# Molecular recognition between a minibinder and a Fusarium C-type lectin domain

The target is a C-type lectin domain-containing protein from Fusarium.

Target sequence: MWFVLTFMSHLSLTSANFLRNDMLGWNPSYNSSTYYWLCGTNTTAARSDCEYALDKAIHSPLLTEIGKNTTMWAWFNSCKVTVSTNENYDTVNGPIQMDEFRDVVNWGFGSLCGLGMQRTWLTPHNNTWYAYVTETAWELDNRL

Starting minibinder: MKKKVRIEWDPKDHPDSLSSVKDIKDYLKKNKIKFKEKGNMLTAEVDEDDVASLKFLASKPKKGGMIMKVSDLNNN

Backbone model:
């Protein structure tokens, strides 16, 4: 309880749910002018499975037409791509652009986070959505 | 307070996506939650705790590959 109060001195209550997916202590982190990435612990996901899952996701209307307050999962064998949008996601003025999404996810997972050896999370700086790239069984690995 | 949710899967999806949909339907039936099915889509009115459970079930892979989506429709 009291540990939460100390931690929350840096976050609003709306941001606390954003960080509760056991991402505390994820490192390294990377920041660009438009995106922020976090790398998690080692993953057993095969890079080729992640590339396939990502390719399927960016060609699916479930992602290309994603609305507010929505979570989408796309997985293949060992790898799962998750995308989640919040109430501030703007489908008219700022929808996720698929070519850009492909590039930033690939750079995060394929380069920044240990060449696919680490779980990856990313969000644009406006924080209207985030994406994970993890092994398919990640939900069982959420600790803390 | 009830939330209107939509659960969708990609029609070009792997055959095992139907197993995930079955788990979701079984959850809704077990909890006596009415739902409508049309094509590759389910809609239902559920509690917030049920939303979390449905997202968990949608996120659990069975075999092969799948694409699934869960949406909160209260702003519609």
């Amino acid at each position: 309880m009291w540990f939460v109060l100390t931690f929350m001195s840096h976050l609003s209550l709306t941001s606390a749910n954003f960080l509760r997916n056991d991402m505390l202590g994820w490192n390294p982190s990377y920041n660009s002018s438009t995106y922020y990435w976090l790398c998690g612990t080692n993953t057993t996901a095969a890079r080729s499975d992640c590339e396939y899952a990502l390719d399927k996701a960016i060609h699916s209307p479930l992602l290309t037409e994603i609305g507010k307050n929505t979570t989408m999962w796309a997985w293949f064998n060992s790898c799962k791509v998750t995308v989640s949008t919040n109430e501030n996601y703007d489908t008219v003025n700022g929808p996720i652009q698929m070519d850009e999404f492909r590039d930033v996810v690939n750079w995060g997972f394929g380069s920044l986070c240990g060449l696919g050896m680490q779980r990856t999370w990313l969000t644009p700086h406006n924080n209207t959505w985030y994406a994970y790239v993890t092994e398919t069984a990640w939900e069982l690995d959420n600790r803390l | 307070m009830k939330k209107k949710v939509r659960i969708e899967w990609d029609p070009k999806d792997h055959p095992d996506s139907l197993s995930s949909v079955k788990d979701i339907k079984d959850y809704l039936k077990k909890n006596k939650i009415k739902f409508k099915e049309k094509g590759n889509m389910l809609t239902a009115e559920v509690d917030e705790d049920d939303v979390a459970s449905l997202k968990f079930l949608a996120s659990k892979p069975k075999k092969g590959g799948m694409i699934m989506k869960v949406s909160d429709l209260n702003n519609n």

All structures and outcomes here are computed predictions rather than measurements.

## The binder's loops, helix 2 and strand 4

Trial 1 makes the binder mutations p.Pro61Ile + p.Gly65Trp. Against the baseline, initially the starting design, the variant ranks far lower for predicted binding. Loop residue Pro61 rests on target Thr136, which isoleucine only grazes. Gly65, in strand 4, skims target Trp75 and Phe76, whereas tryptophan settles on target Leu62. The binder shifts, and despite some new contacts, its Gly64 and Met66 lose their backbone pairing with target Asn77 and Trp75. The bulkier pair seems to push the strand out of register.

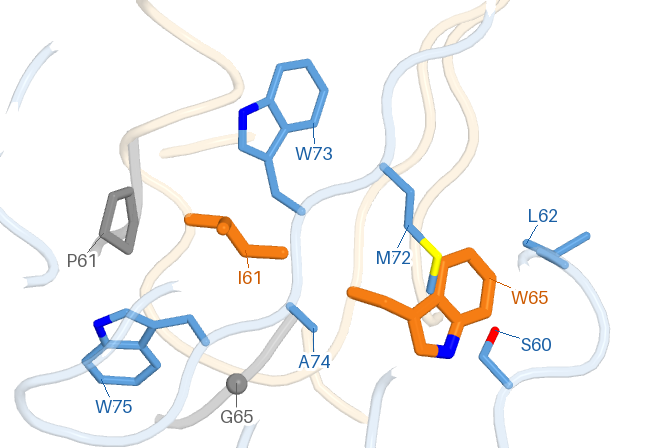
Binder p.Pro61Ile + p.Gly65Trp near target Leu62, Trp73 and Trp75, with the old binder laid onto the new pose, old side chains gray, new ones orange and target residues blue. Each close-up shows one of several predicted models, with close polar atoms joined by dashes; the text counts only contacts that most of the models share.

Trial 2 combines p.Ser59Thr + p.Ile67Met, and the prediction places it below the baseline. In helix 2, binder Ser59 lies against target Trp73 and hydrogen-bonds through its backbone to target Lys80; threonine keeps only the packing. In strand 4, methionine retains Ile67's contacts with target Lys56, Ser60, Met72 and Ala74 but misses Leu62. Either loss could be responsible.

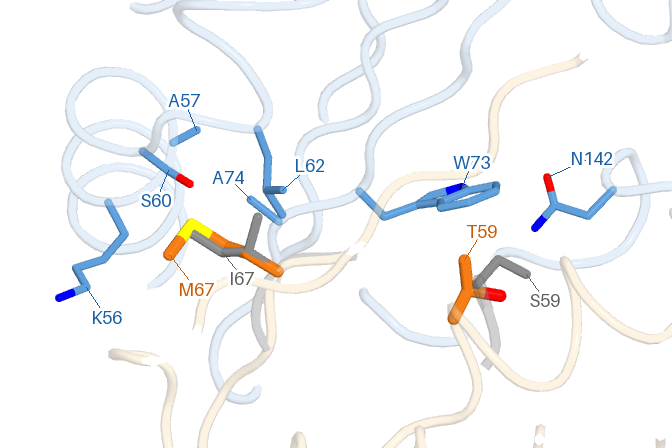
Binder p.Ser59Thr + p.Ile67Met with target Lys56, Leu62, Trp73 and Ala74.

Trial 3 introduces p.Asp13Lys in a binder loop, and modelled binding is greatly reduced. The aspartate has no persistent partner, the lysine merely brushes target His59, and binder His14 gains contact with target Lys56. These contacts do not explain so large a drop.

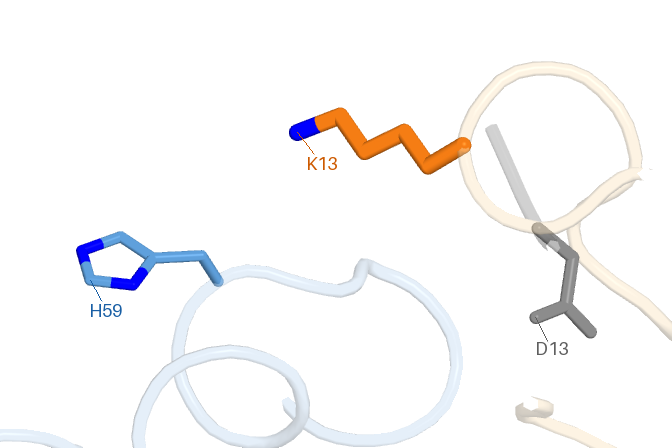
Binder p.Asp13Lys beside target His59.

## Around target Trp73

Trial 4 tests p.Ser59Ile, and predicted binding goes down. The binder's isoleucine touches target Trp73, Lys80 and Asn142, a wider surface than serine covers, but the backbone hydrogen bond to Lys80 disappears, as it does with threonine. Extra nonpolar contact apparently cannot make up for the polar geometry that serine allows.

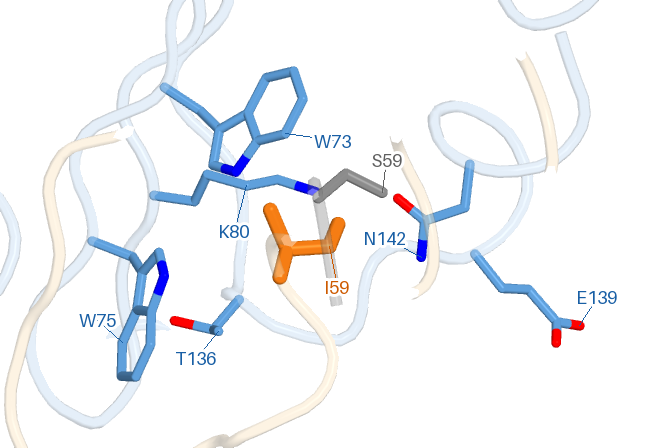
Binder p.Ser59Ile among target Trp73, Lys80 and Asn142.

Trial 5 pairs p.Ala58Pro + p.Ile67Asp, and the variant ranks far below the baseline for computed binding. Binder residue 58 leaves target Trp73 for Glu139, while Asp67 keeps only target Met72 from isoleucine's broad patch. Binder Asp10, Ser59 and Pro61 also lose contacts. Proline can distort a helix, and a carboxylate is costly to bury among nonpolar groups, so both mutations are plausible causes.

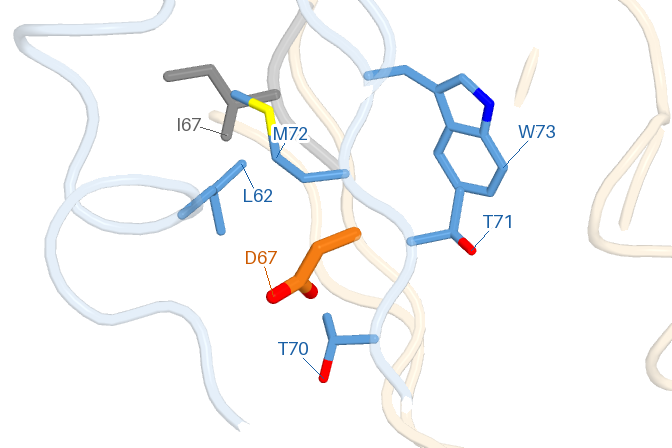
Binder p.Ile67Asp near target Leu62, Met72 and Trp73, with the old binder laid onto the new pose.

Trial 6 makes p.Ala58Val, which the model puts below the baseline. Both binder residues lie against target Trp73, so the contacts show no clear cause. Valine's branched side chain suits a helix less well than alanine's methyl group and may crowd the indole ring.

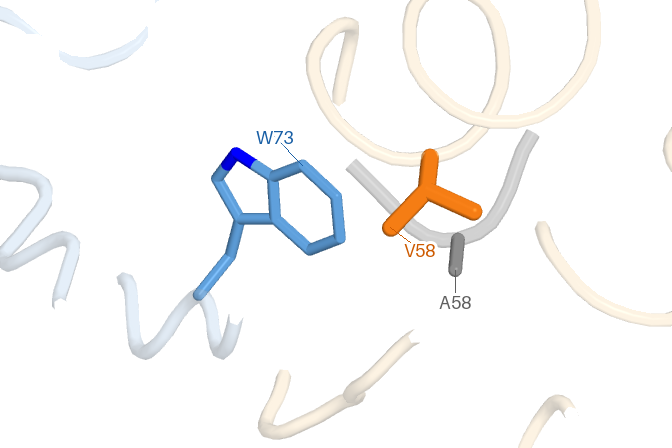
Binder p.Ala58Val against target Trp73.

Trial 7 introduces p.Ser59Lys, and predicted binding is reduced. The binder's lysine still meets target Trp73 but lacks the backbone hydrogen bond to target Lys80. Threonine, isoleucine and lysine all forfeit that bond despite their different chemistry, which suggests that serine's small size matters here.

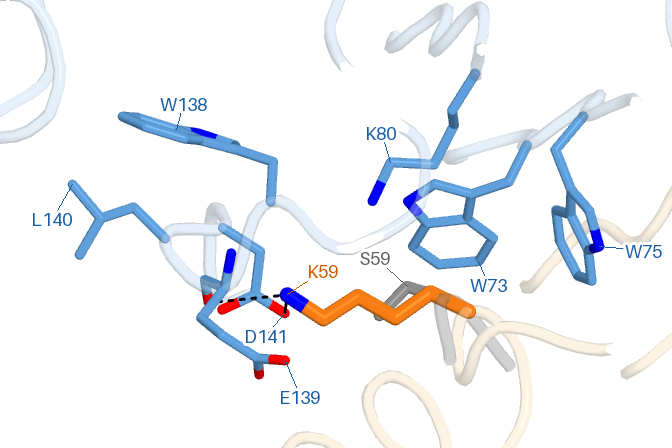
Binder p.Ser59Lys with target Trp73, Lys80 and Glu139.

## Strand 4 and its approaches

Trial 8 joins p.Lys62Tyr + p.Lys63Glu, and modelled binding stays about the same. Both lysines, in the binder loop before strand 4, only skim target Trp75. Tyr62 forms a hydrogen bond to it through the backbone, Glu63 has no lasting partner, and binder Ile67 loses touch with target Ser60. Neither lysine appears essential, and the baseline stands.

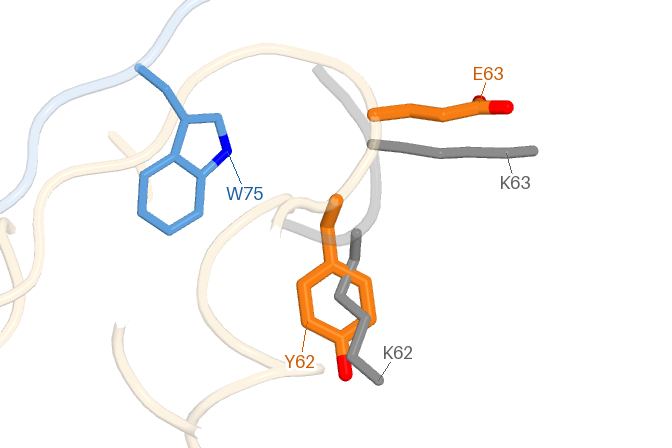
Binder p.Lys62Tyr + p.Lys63Glu beside target Trp75.

Trial 9 tests p.Lys69Met, which ranks roughly level with the baseline for predicted binding and is not kept. Binder Lys69 lies across target Leu62, Thr70 and Met72 and donates a hydrogen bond to the Leu62 backbone. Methionine preserves the packing without that bond, implying that the long aliphatic stem supplies much of lysine's contribution.

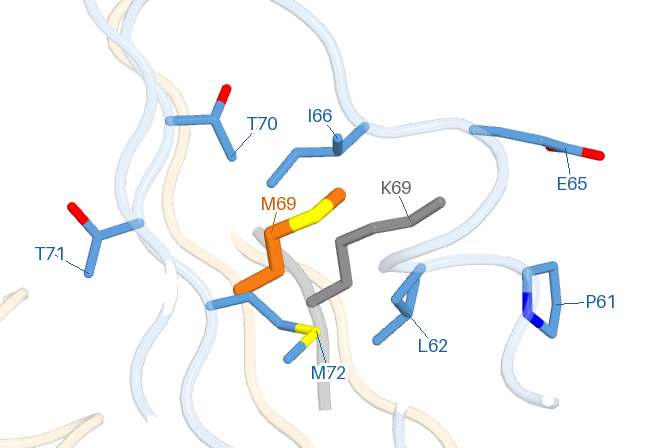
Binder p.Lys69Met with target Leu62, Thr70 and Met72.

Trial 10 combines p.Lys69Arg + p.Ser71Thr, and the calculation places it above the baseline. Binder Arg69 keeps lysine's packing and hydrogen-bonds to the backbones of both target Pro61 and Leu62, as its broad guanidinium group permits. Binder Thr71 preserves serine's hydrogen bond and packing with target Thr70, and its branching generally suits a strand. Either could supply the gain, and both enter the new baseline.

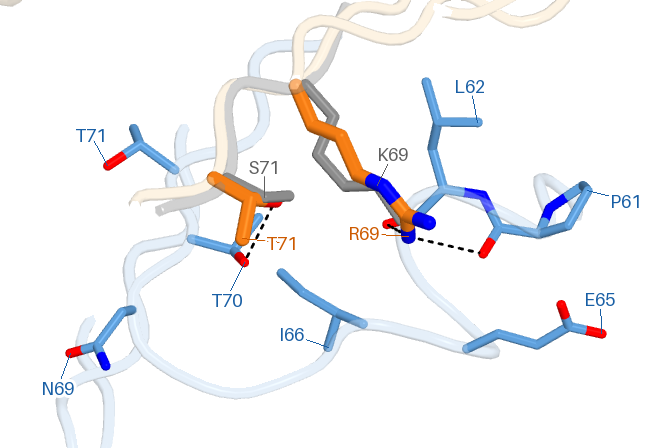
Binder p.Lys69Arg + p.Ser71Thr with target Pro61, Leu62 and Thr70.

Trial 11 makes p.Thr71Tyr, and predicted binding is sharply reduced. Binder Thr71 nestles against target Thr70 and hydrogen-bonds to it. With tyrosine, the model cannot place the binder reliably, so its new contacts are unknown. A large ring may not fit where serine and threonine do.

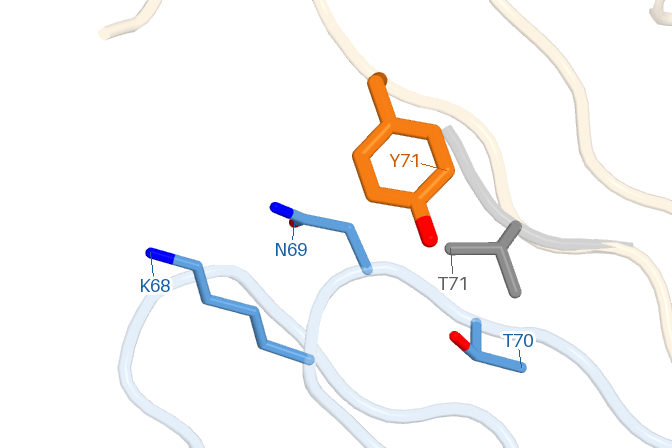
Binder p.Thr71Tyr near target Lys68, Asn69 and Thr70, with the variant laid onto the earlier design's pose.

Trial 12 pairs p.Phe56Met + p.Arg69Leu, and computed binding goes down. In binder helix 2, Phe56 rests on target Glu139, whereas methionine only brushes target Asn142. Binder Leu69 gives up arginine's hydrogen bonds and firm packing, just grazing target Thr70, Thr71 and Trp73. Since methionine is tolerated at 69, leucine may lack reach, although the mutation at 56 could also account for the decline.

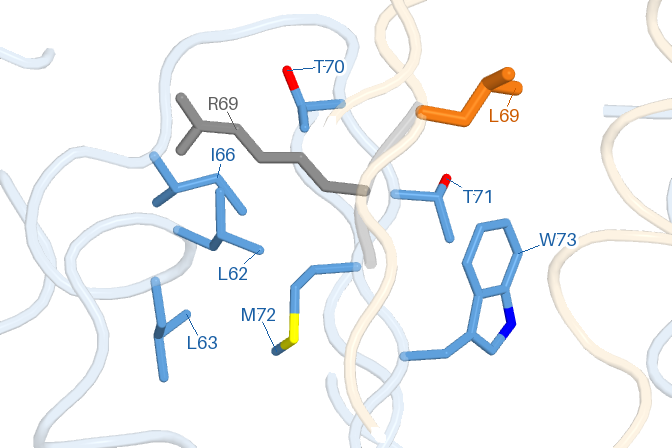
Binder p.Arg69Leu near target Leu62, Thr70, Thr71 and Trp73.

Trial 13 tests p.Pro61Ile alone, and the variant ranks below the baseline for predicted binding. Like proline, the binder's isoleucine contacts target Thr136, so the cost may lie in losing proline's restraint on the loop. The decline is milder than in trial 1, which hints that binder Trp65 adds to the damage there, though the baselines differ.

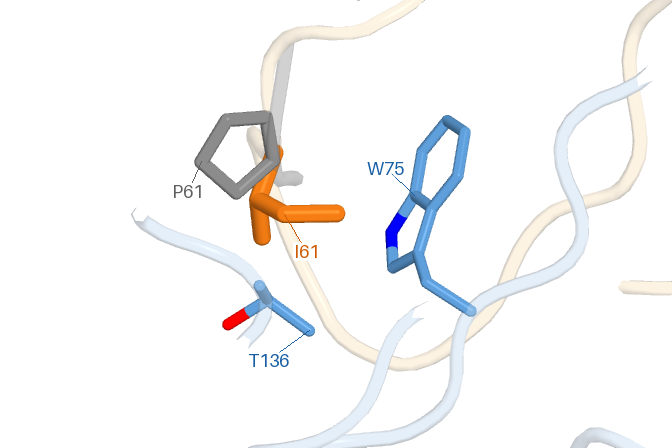
Binder p.Pro61Ile with target Trp75 and Thr136.

Trial 14 joins p.Pro61Ala + p.Arg69Lys, and the prediction sets it below the baseline. Binder Ala61 still touches target Thr136, while binder Lys69 keeps its packing and its bond to the target Leu62 backbone but loses the bond to target Pro61. A looser loop and a less extensively bonded side chain are both possible causes, and this pairing cannot separate them.

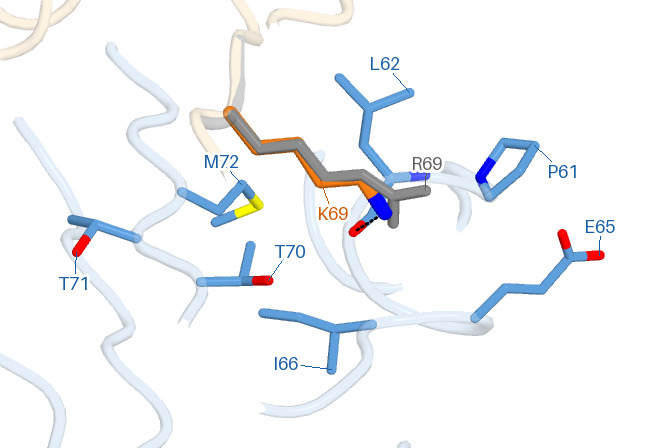
Binder p.Arg69Lys with target Pro61, Leu62, Thr70 and Met72.

Trial 15 introduces p.Met66Gly, and modelled binding is enhanced. Binder Met66 both pairs with the backbone of target Trp75 and packs against that residue. Glycine keeps the backbone bond, and binder Met68 now takes up the packing, while binder Ile67 loses contact with target Ser60. Removing a side chain seems to let its strand neighbor settle against the tryptophan. This variant becomes the baseline.

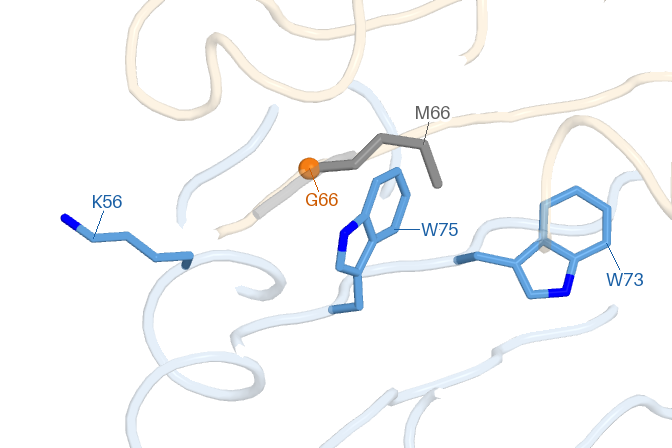
Binder p.Met66Gly with target Lys56, Trp73 and Trp75.

Trial 16 makes p.Val70Glu, and predicted binding falls. Either binder residue pairs with the backbone of target Thr71 and lies against target Trp73, so no lost contact explains the result. Valine favors a strand and offers a nonpolar surface to the indole, whereas glutamate probably pays to shed water there.

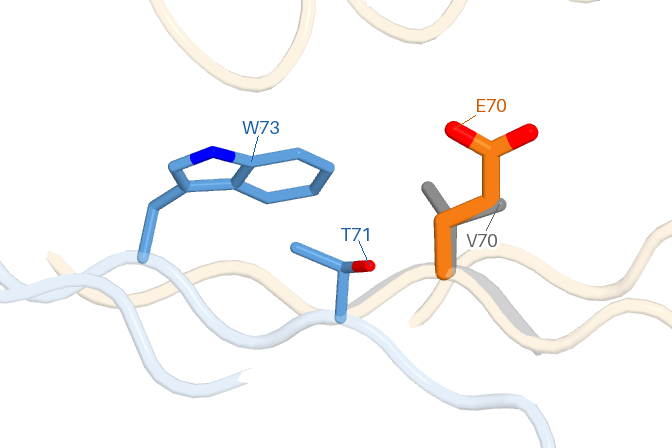
Binder p.Val70Glu beside target Thr71 and Trp73.

## The loop facing target Lys56, and binder strand 3

Trial 17 tests p.His14Phe, which ranks about equal to the baseline for computed binding. Either ring in this binder loop lies against target Lys56, though with phenylalanine binder Ile67 no longer does. A more hydrophobic ring seems to bring no net benefit, and histidine stays.

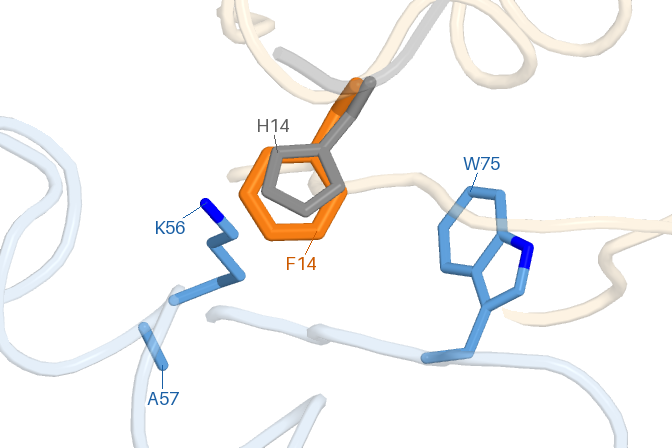
Binder p.His14Phe with target Lys56, Ala57 and Trp75.

Trial 18 combines p.Asp13Lys + p.His14Phe, and the model places it roughly level with the baseline. Binder Asp13 only skims target Lys56, whereas Lys13 hydrogen-bonds to the backbone of target His59 and packs against His59 and Ser60. Binder Phe14 reaches target Tyr52 and Phe76 as well as Lys56, which binder Ile67 again loses. The pair is not kept. The heavy penalty of trial 3 does not recur, so the effect of Lys13 evidently depends on the surrounding sequence.

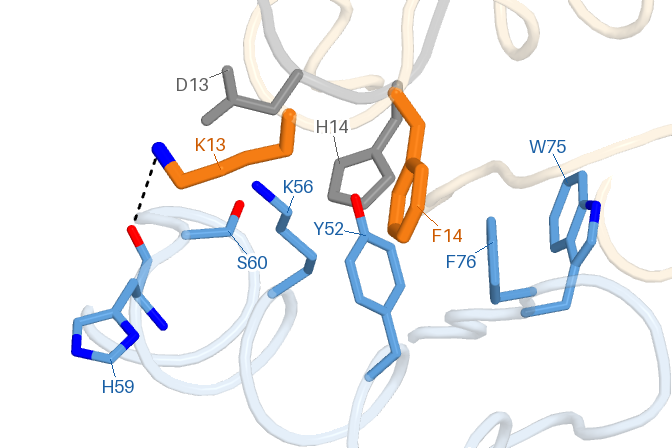
Binder p.Asp13Lys + p.His14Phe with target Tyr52, Lys56, His59, Ser60 and Phe76.

Trial 19 pairs p.Met41Glu + p.Glu45Val, and predicted binding is essentially unaltered. Both positions lie in binder strand 3 and have no stable contact with the target before or after, which likely explains the indifference. The baseline is retained.

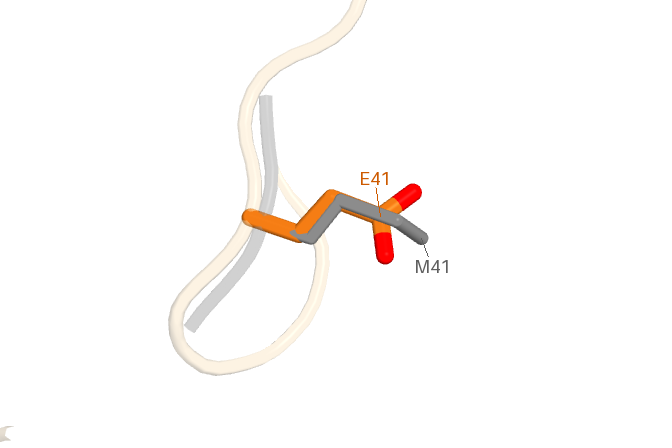
Binder p.Met41Glu, with no target residue close enough to be drawn.

## The interface as a whole

The best design is that of trial 15, carrying p.Met66Gly + p.Lys69Arg + p.Ser71Thr. Its predicted binding ranks far above that of the starting design, and its interface is modelled with confidence.

Final minibinder: MKKKVRIEWDPKDHPDSLSSVKDIKDYLKKNKIKFKEKGNMLTAEVDEDDVASLKFLASKPKKGGGIMRVTDLNNN

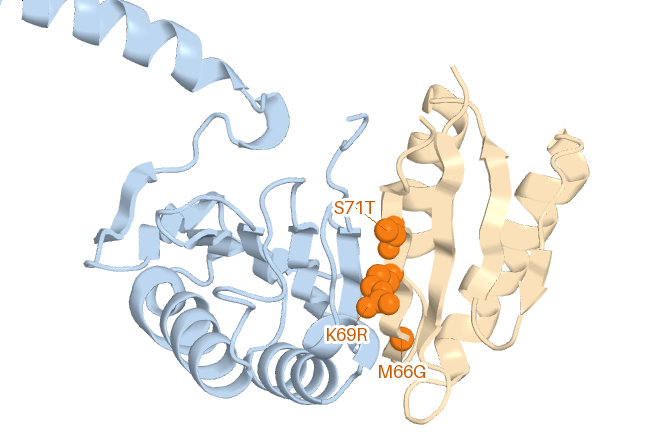
The whole final complex, with the target pale blue, the binder pale orange and side chains that differ from the start as orange spheres.

The predictions favor a binder that pairs a strand with the target's backbone. Binder Gly64, Gly66, Met68, Val70 and Asp72 bond to target Asn77, Trp75, Trp73, Thr71 and Asn69, respectively. Along this strand, the favored side chains are glycine at 66, leaving target Trp75 to Met68; isoleucine at 67, over target Leu62, Met72 and Ala74; and nonpolar valine at 70, against target Trp73. Position 69 suits a long side chain and 71 a small hydroxyl-bearing one, with arginine and threonine the best pair tried.

Beside the strand, the predictions favor small residues against target Trp73, namely binder Ala58 and Ser59, with the latter's backbone bonded to target Lys80. They also favor proline at binder position 61, against target Thr136.

The models argue against larger residues at binder positions 58 and 59, replacement of Pro61, an acid at 70 and tyrosine at 71. Tryptophan at 65, aspartate at 67 and leucine at 69 are also suspect, though each is tested only alongside another mutation. The changes tried at binder positions 14, 41, 45, 62 and 63 bring no predicted gain, and lysine at 13 is risky. Added contacts alone do not promise stronger predicted binding; what seems to count is a close fit that preserves the strand pairing.